User: The target is the DUF1311 domain-containing protein from Bradyrhizobium australiense.

Target sequence: MNRLYGKIVAKLKQTEDPDHDIEERKELLKRLVTSERAWIAYREAECSHASAAMLGGSGQGTMLAQCRLSMRADRVNNLFRFYKIRFPDIAKE

Starting nanobody, numbered sequentially: QVQLAETGGGLVQPGGARTLSCAASESVLSMNGIGWYRQAPGKPRELVAEIYSGGSTEYGDSLKGRFTISRDNAANTVNLQMNNLAPEDTALYYCNARRVRDDDVYLYWGQGTQVTVSS

Co-folded model of the target and the binder:
Amino acid sequence: MNRLYGKIVAKLKQTEDPDHDIEERKELLKRLVTSERAWIAYREAECSHASAAMLGGSGQGTMLAQCRLSMRADRVNNLFRFYKIRFPDIAKE
Amino acid sequence: QVQLAETGGGLVQPGGARTLSCAASESVLSMNGIGWYRQAPGKPRELVAEIYSGGSTEYGDSLKGRFTISRDNAANTVNLQMNNLAPEDTALYYCNARRVRDDDVYLYWGQGTQVTVSS
């Protein structure tokens, strides 16, 4: 679980947020968890595919590691895009 | 530490145009997002425009297509072209950059440049 994802989950679990409906937040959390599980599965499949495409090359292990790092960074950036308005204090300044 | 410097603000008449520029102390290509926010007195800070590392852009809902963000990699700047300016566009305009590190997001802000639209 990455650090930003965990912060978003914690924000969505808060029961005393006066600006948002509790039931709306429960539904959003459910969808977020579903999305994260699907994204992890996609990342592993795509990086496995990319690593295998280097078959016969010396870069397969490096390709796998770089693929995972790159996709994680992109995911964190996209999660921030989705939640920056709802949770304006979610990022470090 | 990323430092951002805005230029291009000032007084402009309604219907006029202006280009804001943001110079960064590190490569603009190294940022996961860089762009512009604005804040009018008594209002919350709002997104104006942002360009992401892959080149895609995002604009605030209230701009009605009048603003264009671009990245000049050679000059290491991010520019905001503002057209058909109206009094509602009067605000302090801030450059903002973000970097993803350690599975978290870090934000960097400039000091802001004032744009004032009046006749």

Advisor: All structures and binding outcomes here are computed predictions rather than measurements.

User: What does Asp102→Glu/Tyr106→Asp/Leu107→Phe do to the nanobody?

Advisor: It ranks far worse, with no reliable pose. In the parent sequence these CDR3 residues all meet the target: Asp102 grazes Arg3, Tyr106 rests on Lys92, and Leu107 lies against Phe80, Ala91 and Glu93. Disturbing that packing may be costly, but no single change can be blamed.

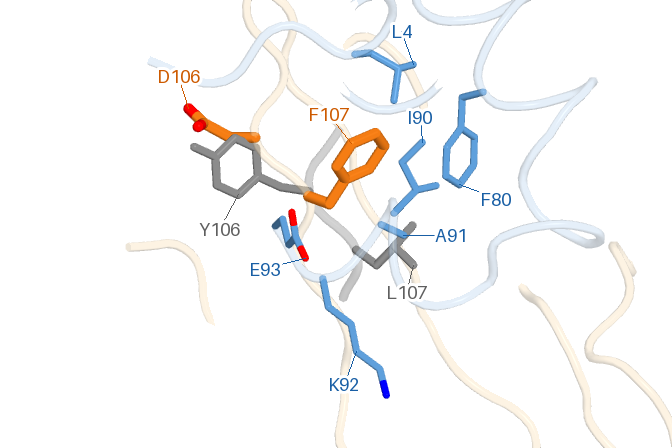
Leu107→Phe and Tyr106→Asp near target Phe80, Ala91, Lys92 and Glu93, with old side chains gray, new ones orange and target residues blue. These views use one predicted model apiece and draw its polar contacts as dashes; the description keeps to bonds found in a majority of the models.

User: And Asp102→Gly/Val105→Met/Tyr106→Ile?

Advisor: This variant also falls far behind, and its placement is uncertain. Val105 normally sits against target Phe80 and Ala91, its backbone hydrogen-bonded to Lys92. A longer methionine might crowd that spot, though the other changes could matter too.

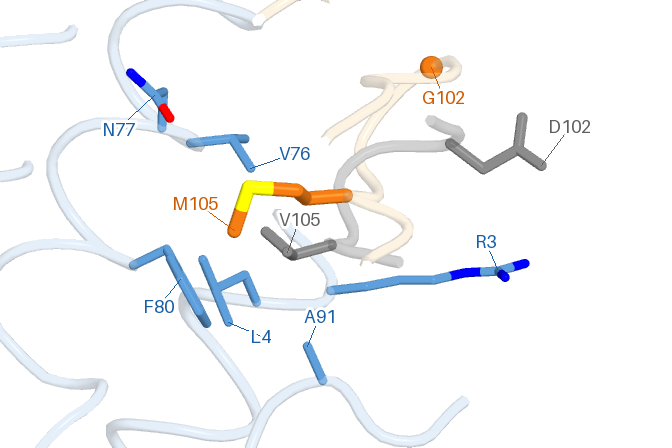
Val105→Met and Asp102→Gly, with target Arg3, Leu4, Phe80 and Ala91.

User: What about Arg98→Tyr?

Advisor: It ranks better and becomes the parent sequence. Arg98, in CDR3, hydrogen-bonds to target Asn77 and touches Phe80, but puts a positive charge near target Lys84. Tyrosine keeps both contacts and adds packing against Asn77, probably while relieving that repulsion. Binder Tyr52 also gains a hydrogen bond to Lys84, although binder Asn32 loses its backbone bond to Asn77.

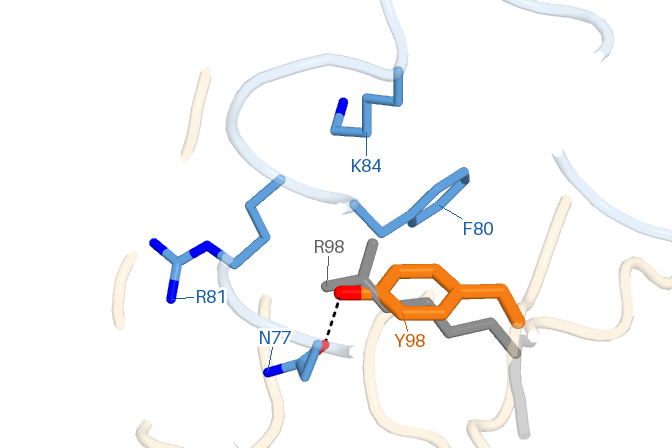
Arg98→Tyr among target Asn77, Phe80, Arg81 and Lys84.

User: How does Tyr98→Phe/Asp103→Gly compare?

Advisor: It ranks much lower, and no dependable pose emerges. Phenylalanine lacks the hydroxyl that can bond to target Asn77, while glycine cannot make Asp103's salt bridge with target Arg72. This variant alone cannot separate the two losses.

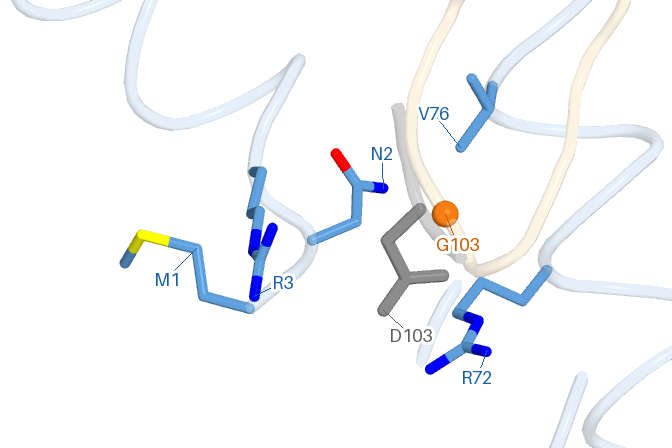
Asp103→Gly beside target Asn2, Arg3 and Arg72.

User: What happens with Asp102→Ser?

Advisor: The ranking is essentially unchanged, so Asp102 stays. Aspartate only brushes target Arg3, and serine only brushes target Val76, suggesting that this side chain contributes little.

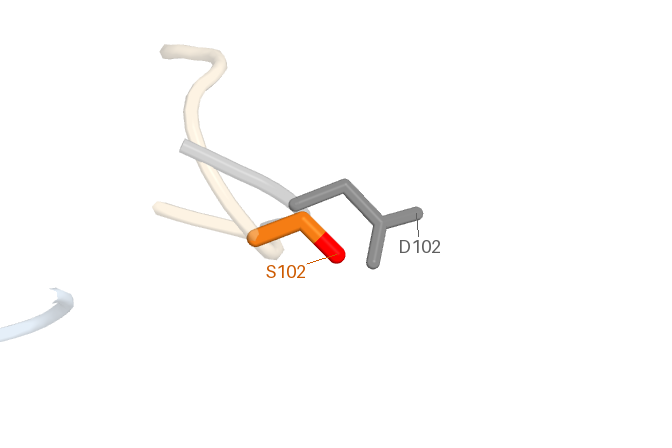
Asp102→Ser, with no target residue close enough to be drawn.

User: And Tyr106→Arg?

Advisor: It comes out about level, and tyrosine is kept. Packing against target Lys92 gives way to glancing contact with Lys92 and Glu93, and binder Val105 loses its backbone bond to Lys92. Framework Trp109 now reaches target Glu93, which may compensate.

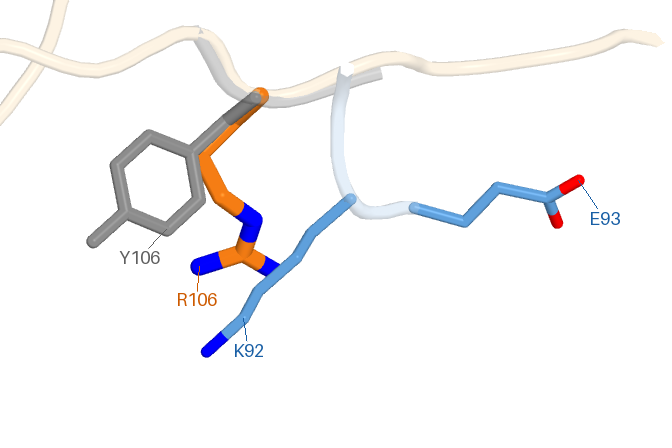
Tyr106→Arg next to target Lys92 and Glu93.

User: How does Asp103→Ile/Val105→Trp fare?

Advisor: It ranks far lower, without a trustworthy pose. Isoleucine removes the charge paired with target Arg72, and tryptophan puts a large double ring where valine fits among target Leu4, Phe80 and Ala91. Crowding is a plausible cause, but it is not isolated.

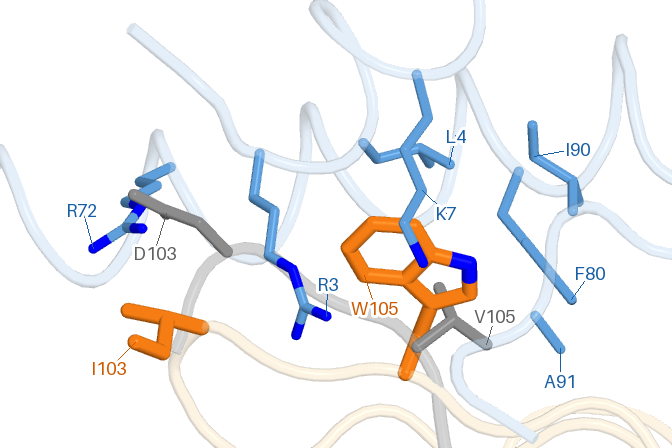
Val105→Trp and Asp103→Ile, with target Leu4, Arg72, Phe80 and Ala91.

User: What about Asp103→Gly/Leu107→Met?

Advisor: This pair comes out ahead in the prediction, and both changes enter the parent sequence. Leu107 was touching target Ala91 and Glu93; the longer, flexible methionine reaches Phe80, Lys84, Pro88 and Ala91, keeping the backbone bond to Lys92. Binder Tyr37, Asn96 and Tyr98 also gain contact with Lys84.

Gly103 gives up the salt bridge to target Arg72, and binder Asp104 loses its own to target Lys7. Methionine's packing may outweigh these losses, or glycine's flexibility may help. Since Gly103 is tolerated here, suspicion for the earlier Tyr98→Phe/Asp103→Gly result shifts toward phenylalanine.

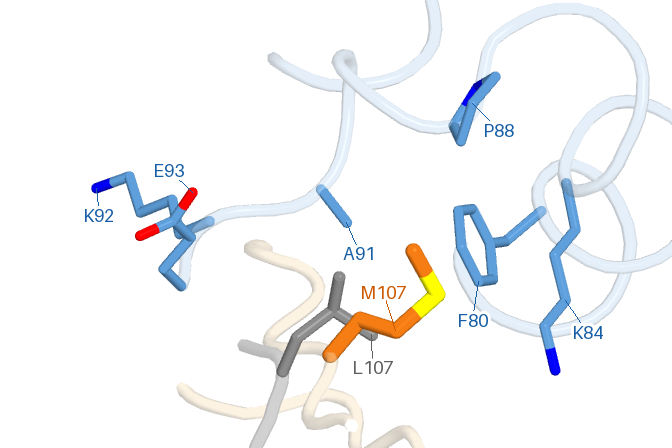
Leu107→Met among target Phe80, Lys84, Pro88 and Ala91.

User: Where does Tyr98→Leu/Val105→Ile land?

Advisor: Far behind the parent sequence, with no settled pose. Leucine has neither the ring nor the hydroxyl of Tyr98, which contacts target Asn77, Phe80 and Lys84. Isoleucine adds a carbon beside target Leu4 and Ala91. Either could contribute.

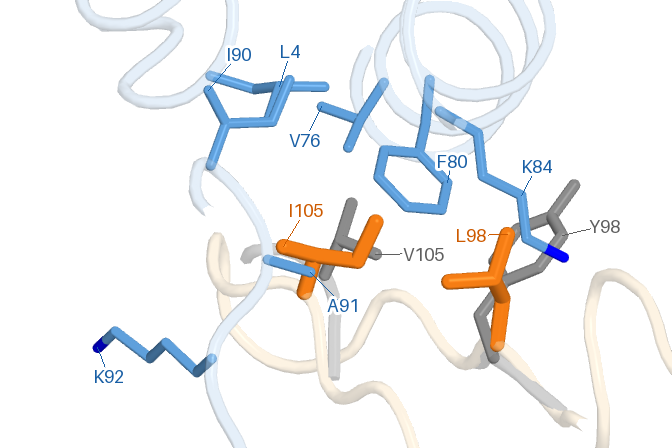
Val105→Ile and Tyr98→Leu overlaid on the parent's pose, near target Leu4, Phe80, Lys84 and Ala91.

User: And Met107→His?

Advisor: It is predicted to destabilize the complex greatly. Histidine keeps the backbone bond to target Lys92 and the contact with Ala91, but loses Phe80, Lys84 and Pro88. Its short, rigid, polar side chain seems unable to cover the surface methionine spans.

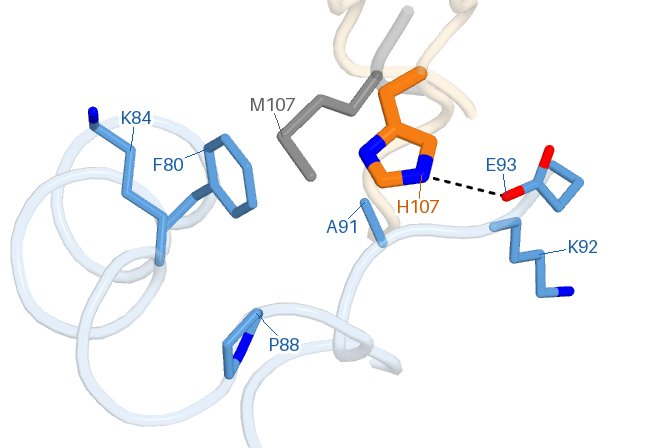
Met107→His with target Phe80, Lys84, Pro88 and Ala91.

User: What does Leu29→Glu/Gly54→Ser/Tyr98→Arg give?

Advisor: A far lower rank and an uncertain pose. Leu29 in CDR1 and Gly54 in CDR2 have no steady target contact, so the likeliest cause is the positive charge returning near target Lys84. The starting design does dock with Arg98, however, so the other changes may act indirectly.

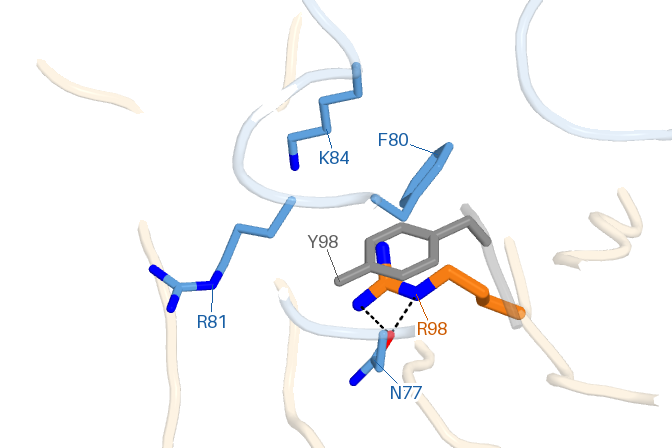
Tyr98→Arg near target Asn77, Phe80, Arg81 and Lys84.

User: How about Val100→Tyr/Tyr106→Gly?

Advisor: It ranks far worse, with no reliable docking. Val100 nestles against Ala73, Val76 and Asn77 on a target helix, where tyrosine may be too bulky. Glycine, meanwhile, removes the ring resting on target Lys92 and may loosen the backbone.

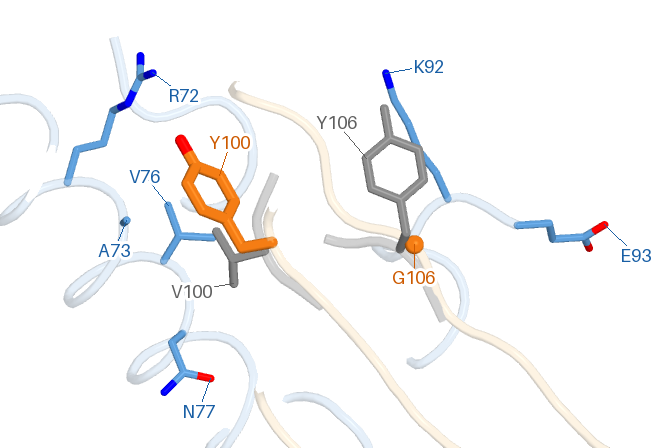
Val100→Tyr and Tyr106→Gly overlaid on the parent's pose, near target Ala73, Val76, Asn77 and Lys92.

User: And Tyr98→Asp/Gly103→Asp/Val105→Ile?

Advisor: It ranks lower, despite new charge pairs. Asp98 forms a salt bridge with target Lys84, and Asp103 pairs with target Arg3 and Arg72. However, position 98 loses its hydrogen bond and packing with target Asn77, and Ile105 loses target Leu4 while keeping Phe80 and Ala91. Salt bridges, which must compete with water, apparently do not make up the difference.

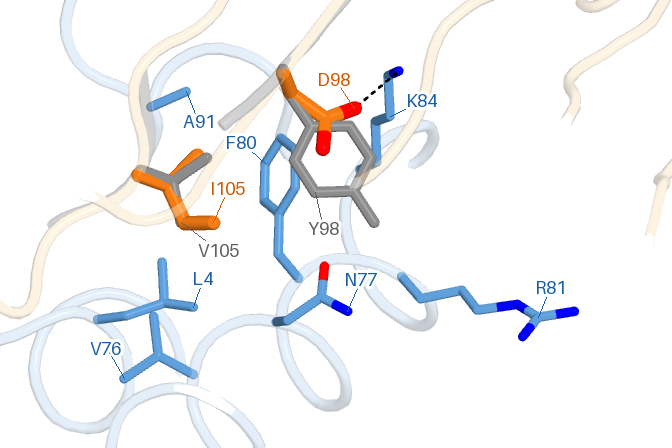
Val105→Ile and Tyr98→Asp, with target Leu4, Asn77, Phe80 and Lys84.

User: What does Val100→Met do?

Advisor: It comes out behind in the prediction. Methionine touches the same target residues as valine, Ala73, Val76 and Asn77, so its own contacts do not explain the drop. Nearby, binder Asn32 loses target Asn77 and Tyr98 loses target Lys84, hinting that the longer chain shifts the fit.

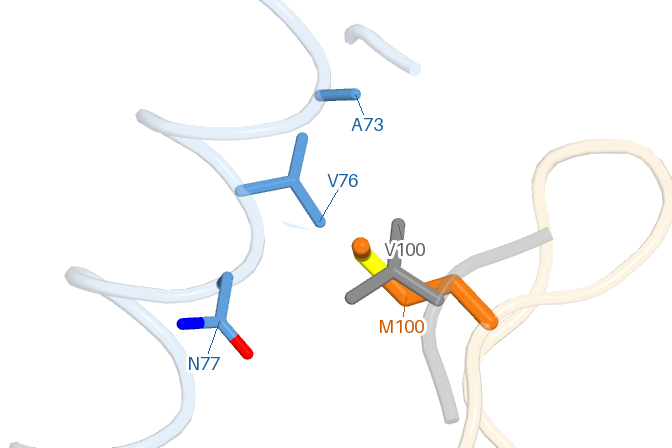
Val100→Met against target Ala73, Val76 and Asn77.

User: And Tyr98→Ile?

Advisor: It ranks far worse. Isoleucine still touches target Phe80, but loses the hydrogen bond to Asn77 and the packing against Asn77 and Lys84. New CDR2 contacts with target Arg81 do not rescue it. Hydrophobicity alone therefore seems insufficient at position 98.

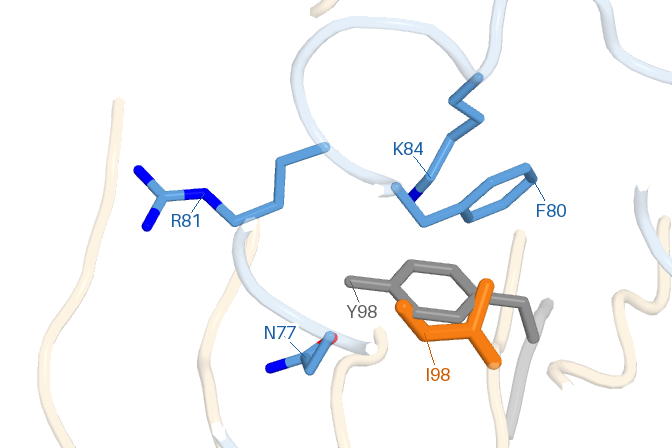
Tyr98→Ile among target Asn77, Phe80, Arg81 and Lys84.

User: How does Val28→Ile/Met31→Phe/Met107→Arg compare?

Advisor: It ranks higher, and all three changes are kept. Positions 28 and 31, in CDR1, make no steady target contact before or after. Like methionine, Arg107 lies along target Phe80 and Ala91 and keeps the backbone bond to Lys92, but it also hydrogen-bonds to the backbone of Pro88. Target Lys84 switches partners to binder Tyr52 and Glu58, and framework Leu47 meets target Ile85. Arginine's long stem and polar tip plausibly suit this site, though the CDR1 changes may share the credit.

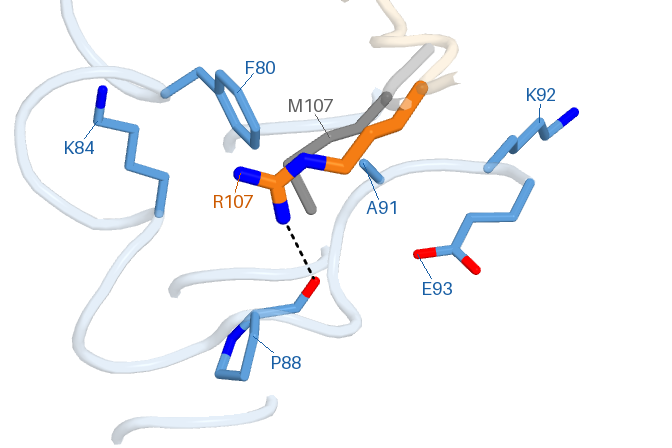
Met107→Arg with target Phe80, Lys84, Pro88 and Ala91.

User: Which design is best overall, and what does this target want?

Advisor: The best carries Val28→Ile/Met31→Phe/Arg98→Tyr/Asp103→Gly/Leu107→Arg. It ranks far above the start, with a confidently predicted interface.

Its sequence: QVQLAETGGGLVQPGGARTLSCAASESILSFNGIGWYRQAPGKPRELVAEIYSGGSTEYGDSLKGRFTISRDNAANTVNLQMNNLAPEDTALYYCNAYRVRDGDVYRYWGQGTQVTVSS

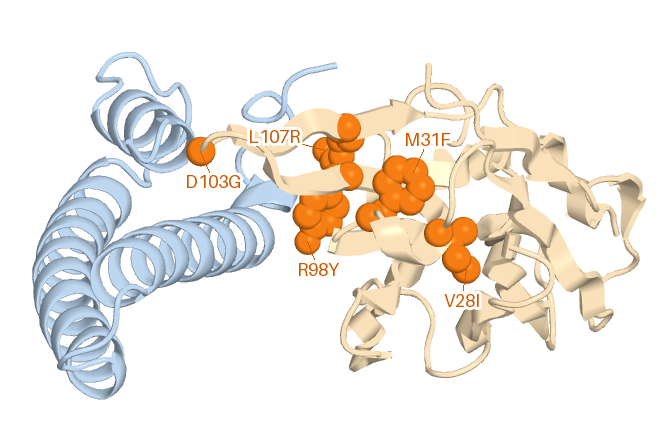
The whole final complex, with the target pale blue, the binder pale orange and side chains that differ from the start as orange spheres.

The predictions favor a CDR3 that covers the target helix around Asn77 and Phe80 while pairing backbones with Lys92. Binder position 98 does best as tyrosine, combining a hydrogen bond to Asn77 with packing on Phe80. Positions 100 and 105 favor compact valines, although 105 is only changed in combination. Position 107 favors a long, flexible side chain, with arginine reaching the backbone of target Pro88.

Around this core, binder Glu50, Tyr52 and Glu58 engage target Lys84, and binder Asp104 pairs with target Lys7 and Lys92; these positions are not varied. Binder positions 102 and 106 tolerate serine and arginine respectively. Position 103 can do without its charge, since glycine in the final design bonds to the backbone of target Arg3 and Leu4.

The predictions argue against arginine or a purely hydrophobic residue at binder position 98, larger side chains at 100 and probably 105, histidine at 107, and trading close packing for extra salt bridges.